A phenylalanine, set on a helix among acidic neighbours, was the most distinctive residue of this site on a bacterial winged helix-turn-helix transcriptional regulator.

Target sequence: MQLNLNPCPVGVTLALISDKWKIYIIHELQGGPRRPGEMRRLLKGISQKVLTENLRSMEKDGLLIRAVCGEVPPRVEYSLTELGGSLSPGLEAMFDWGSEYLQR

Starting nanobody: EVQLVESGGGLVQAGGSLRLSCVASGIEVSYKRLAWYRQPPGNERDWVATITLYKTKYADSVKGRFTVSRDNAKNTLYLQMNSLEPEDTATYYCWDPFLEIWGQGTLVTVSS

Every structure here was computed rather than measured, as was every verdict on whether a swap strengthened, weakened or maintained binding. Each round began from the best design so far, called the parent. Numbering runs sequentially along each chain, without an antibody scheme.

## Round 1: K55F and F98W

The predicted outcome for K55F in CDR2 with F98W in CDR3 was a gain over the starting nanobody, which could not be placed reliably on the target. Now F55 rested against target D96, and W98 against target I23, Y24, H27 and F95. A broad indole plausibly suited that largely aromatic patch, though neither swap was tested alone. Both were carried forward.

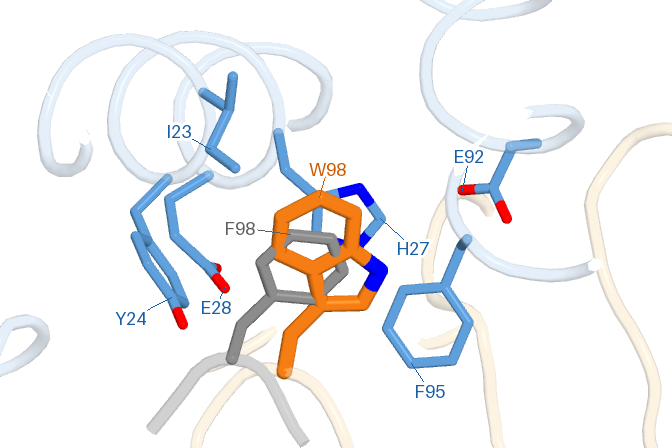
F98W beside target I23, Y24, H27 and F95, with the old side chain gray, the new one orange and target residues blue. Dashes in these pictures mark polar contacts in a single prediction; the text goes by what most predictions agree on, which may be fewer bonds.

## Round 2: Y54F and W98M

After Y54F and W98M, the binder showed a large loss in predicted affinity. In the parent, CDR2's Y54 had touched target S88, P89 and E92, while W98 covered the aromatic patch. The variant had no dependable pose, and losing either the hydroxyl or the indole could have been responsible.

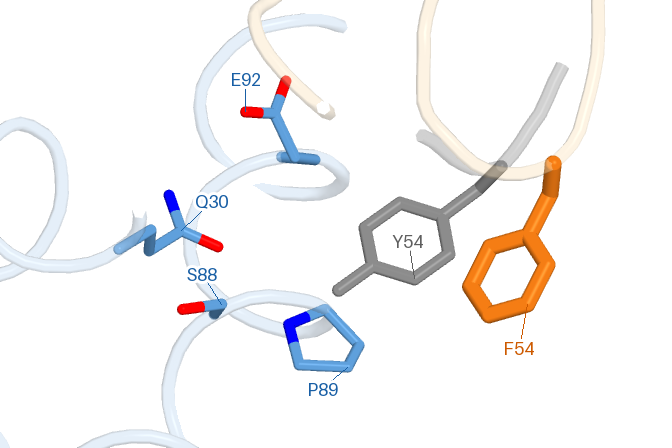
Y54F, laid onto the parent's pose, near target S88, P89 and E92.

## Round 3: R33V and L99V

The sequence containing R33V and L99V was predicted to bind far more loosely. R33 in CDR1 had formed salt bridges with target E92 and D96 and touched F95, while CDR3's L99 met target E28 and L42. The shorter valines perhaps fell short of these partners, but no trustworthy pose emerged.

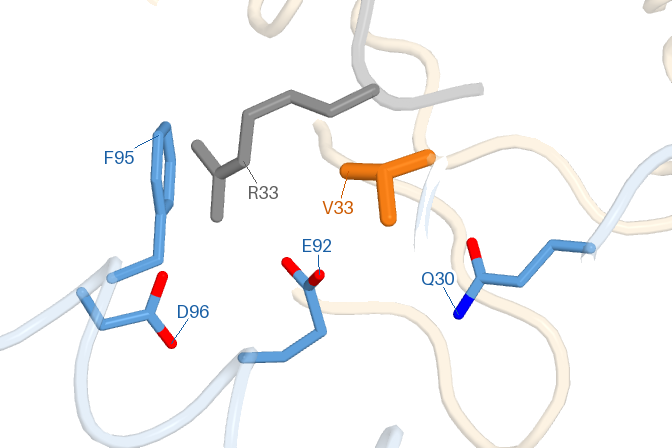
R33V near target E92, F95 and D96.

## Round 4: R33F and Y54H

In the R33F and Y54H mutant, modelled binding was greatly enhanced. F33 exchanged arginine's salt bridges for packing against target H27, L91, E92 and F95, suggesting that a ring suited this spot. H54 left target S88 and P89 but hydrogen-bonded to E92 through both backbone and side chain.

Elsewhere, binder T52 gained a hydrogen bond to target E92, framework W47 reached target Q103, and binder E28 paired with target R34. The swaps shared the credit, and both entered the parent.

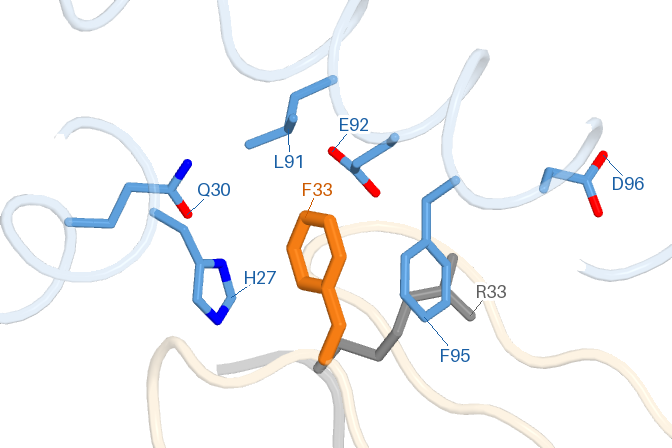
R33F among target H27, L91, E92, F95 and D96.

## Round 5: Y31H and H54F

Against the new parent, the computed outcome for Y31H with H54F was a large loss. CDR1's Y31 had lain along target H27, E28, Q30 and G31, hydrogen-bonding to E28 and R34. Histidine may have lacked that reach, and phenylalanine could not supply H54's side-chain bond to target E92. The variant's placement was uncertain.

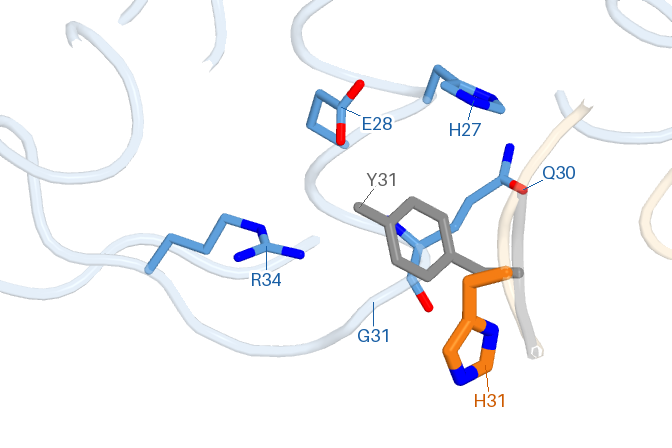
Y31H, superimposed on the parent's pose, beside target H27, E28 and R34.

## Round 6: Y31R and K57L

After Y31R and K57L, expected affinity fell far below the parent's, and no convincing complex emerged. Arginine replaced the tyrosine ring with a positive charge near target R34. Leucine removed the charge through which CDR2's K57 had paired with target D96 and E100. Either could have hurt.

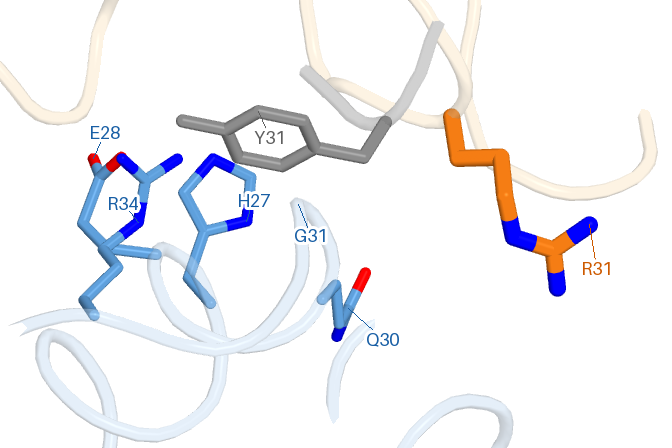
Y31R, laid onto the parent's pose, near target E28, Q30 and R34.

## Round 7: P97L

The sequence containing P97L bound far more loosely in the prediction. P97 in CDR3 had touched only target F95, which hardly explained why the variant lacked a reliable pose. Proline's rigid backbone may have helped position neighbouring W98.

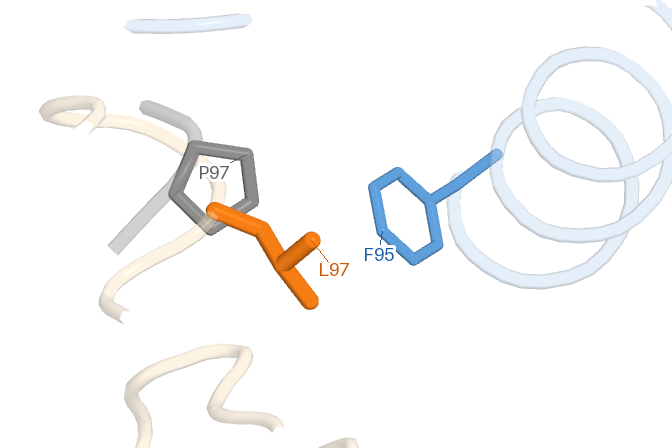
P97L next to target F95.

## Round 8: W98N

In the W98N mutant, predicted binding was sharply diminished. W98 had contacted target I23, Y24, L91 and F95, and both packed against and hydrogen-bonded to H27. With asparagine, the binder found no clear placement, suggesting that a small polar group could not replace the broad ring surface.

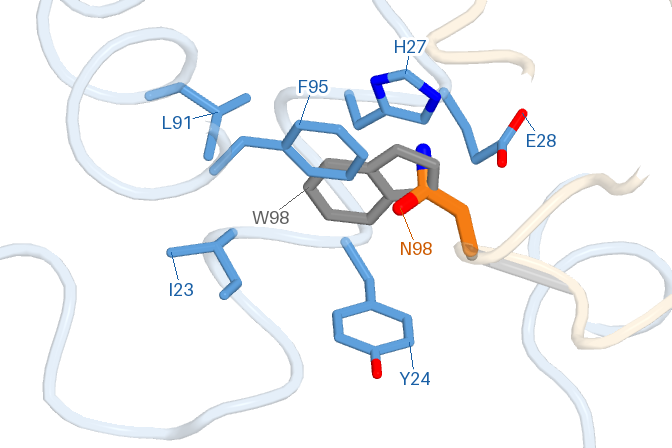
W98N, overlaid on the parent's pose, among target I23, Y24, H27, L91 and F95.

## Round 9: F33Y

The computed outcome for F33Y was roughly a wash. Both rings lay against target H27, L91, E92 and F95, so the hydroxyl seemed to be accommodated without adding anything useful. The parent kept F33.

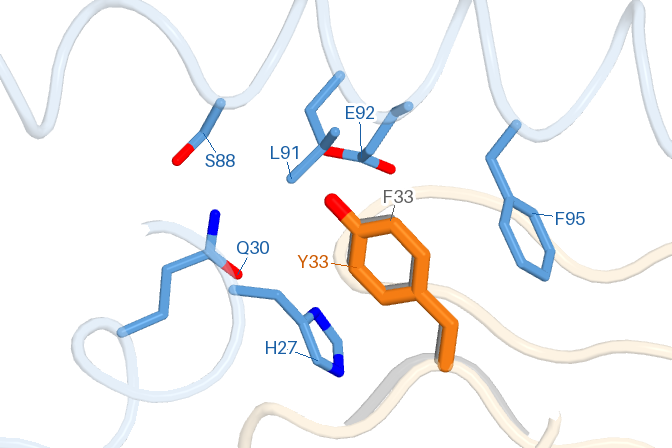
F33Y beside target H27, L91, E92 and F95.

## Round 10: F55K

After F55K, the binder showed a gain in predicted affinity. F55 had leaned on target E92 and D96. The restored lysine kept the E92 contact and formed a salt bridge with D96, probably a better match for this acidic surface.

Binder T50 also reached target F95, although H54 retained only its backbone bond to target E92, and binder E28 parted from target R34. K55 was carried forward. In hindsight, F98W had probably driven the first round's gain, though in a different background.

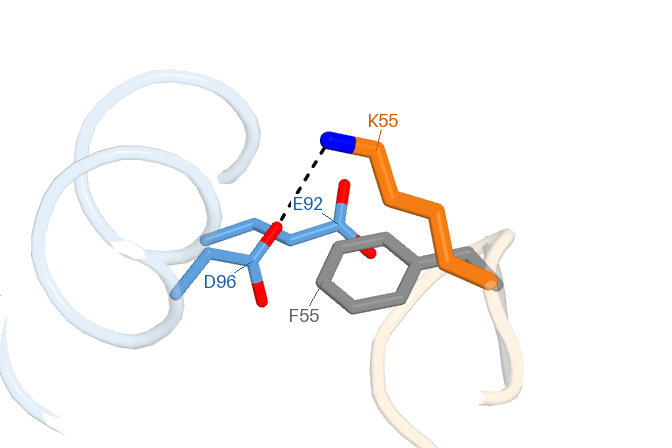
F55K beside target E92 and D96.

## Round 11: Y31N and L99F

The sequence containing Y31N and L99F was expected to bind far more loosely. Asparagine was probably too short to reproduce Y31's bonds to target E28 and R34, while phenylalanine may have crowded L99's place against target E28 and L42. With paired swaps and no dependable pose, the cause remained open.

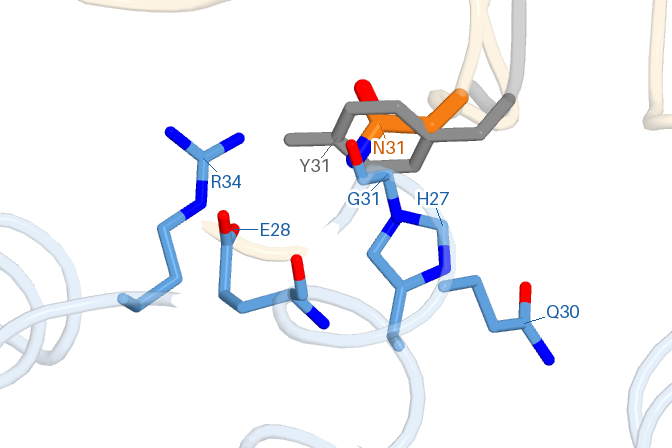
Y31N near target H27, E28, Q30, G31 and R34.

## Round 12: K32I and T52Y

In the K32I and T52Y mutant, computed binding was greatly diminished, with no credible placement. CDR1's K32 had hydrogen-bonded to target H27 and formed a salt bridge with target E28, neither possible for isoleucine's side chain. CDR2's T52 had bonded to target E92 and nestled against F95, where tyrosine may have been too bulky.

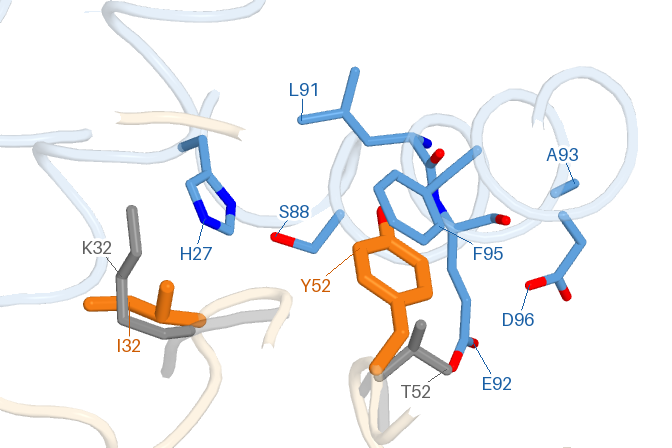
T52Y and K32I, laid onto the parent's pose, near target H27, E92 and F95.

## Round 13: F33L and L53D

The predicted outcome for F33L with L53D was a large loss, leaving the pose unresolved. Leucine removed the ring that had met target H27, E92 and F95. Aspartate put a negative charge where CDR2's L53 had touched target S88 and E92, possibly repelling that glutamate.

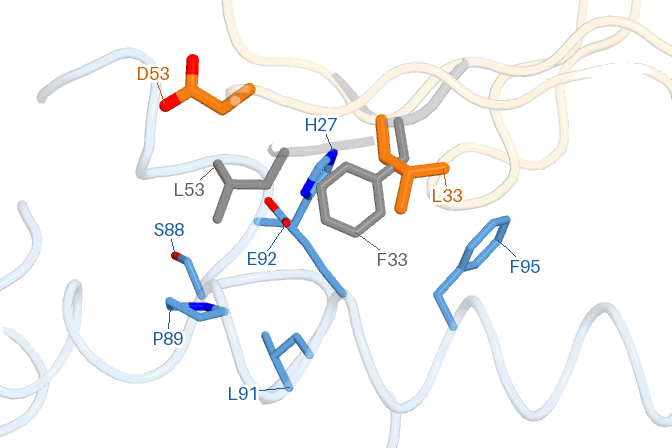
F33L and L53D among target H27, S88, E92 and F95.

## Round 14: Y31F and L53S

After Y31F and L53S, the binder showed a loss in modelled affinity. F31 preserved the ring's packing but lacked the hydrogen bonds to target E28 and R34. S53 kept the backbone bond to target E92 but stopped packing against it and S88. New bonds from binder H54 and K55 to target E92 apparently did not compensate.

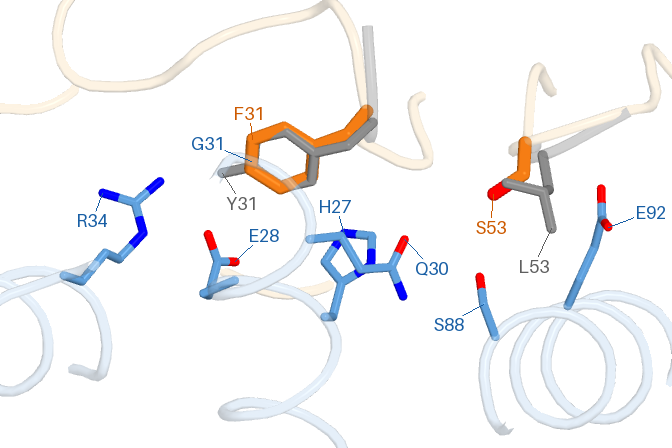
Y31F and L53S with target E28, R34, S88 and E92.

## Round 15: F33A

The sequence containing F33A was predicted to bind far more loosely. Alanine still touched target F95 but no longer reached H27 or E92, and binder L53 also lost its hold on target E92. The ring therefore seemed both to fill space and to support neighbouring contacts.

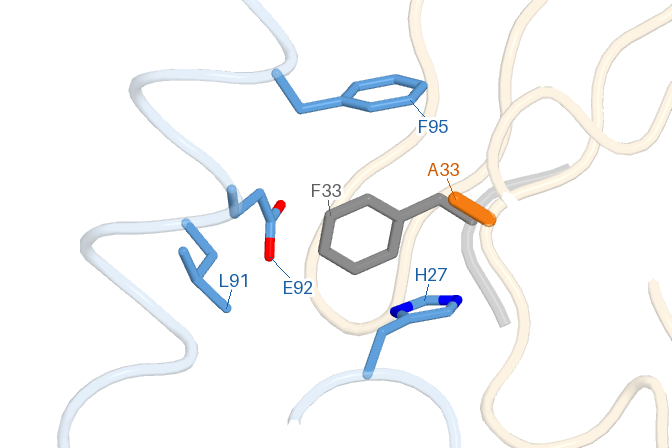
F33A near target H27, L91, E92 and F95.

## Round 16: T52V

In the T52V mutant, predicted binding was steeply diminished. Valine, nearly threonine's shape, still packed against target E92 and F95 but lost the hydrogen bond to E92. Binder L53's packing against target E92 and K57's salt bridge with target D96 also disappeared. The hydroxyl probably helped anchor CDR2.

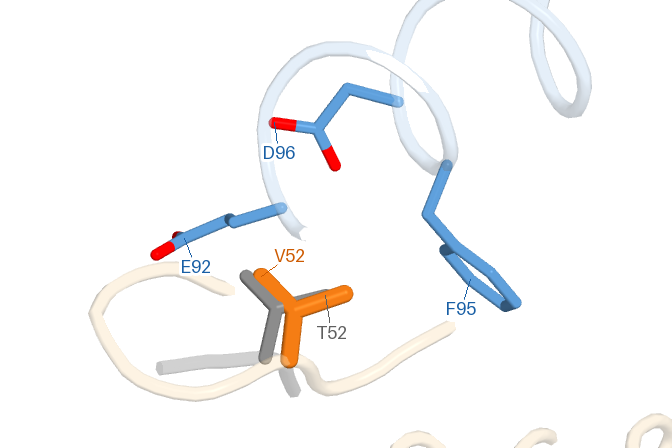
T52V beside target E92, F95 and D96.

## What the predictions favored

The best design overall came from round 10 and differed from the start by R33F, Y54H and F98W, with far stronger predicted binding.

Final sequence: EVQLVESGGGLVQAGGSLRLSCVASGIEVSYKFLAWYRQPPGNERDWVATITLHKTKYADSVKGRFTVSRDNAKNTLYLQMNSLEPEDTATYYCWDPWLEIWGQGTLVTVSS

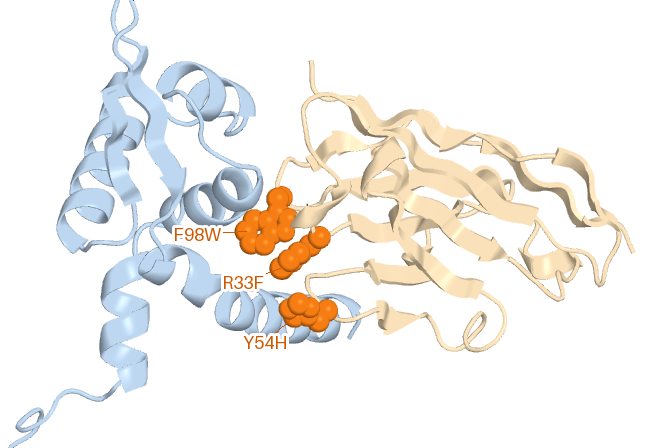
The final complex, with the target pale blue, the binder pale orange and side chains that differ from the start as orange spheres.

The predictions favored aromatic rings against target H27 and F95: tryptophan at binder position 98, supported by P97, and phenylalanine or tyrosine at 33. Around this core, the target's acids were best met by polar and positive groups. Binder T52's hydroxyl and backbone bonds at 53 and 54 engaged target E92, while lysines at 55 and 57 faced the acidic patch of target D96 and E100. Binder Y31 and K32 held target E28, though both were changed only in paired swaps.

The clearest changes to avoid were small residues at binder positions 33 or 98, leucine at 97 and loss of the hydroxyl at 52. At 55, the modelled target preferred a complementary charge to another ring.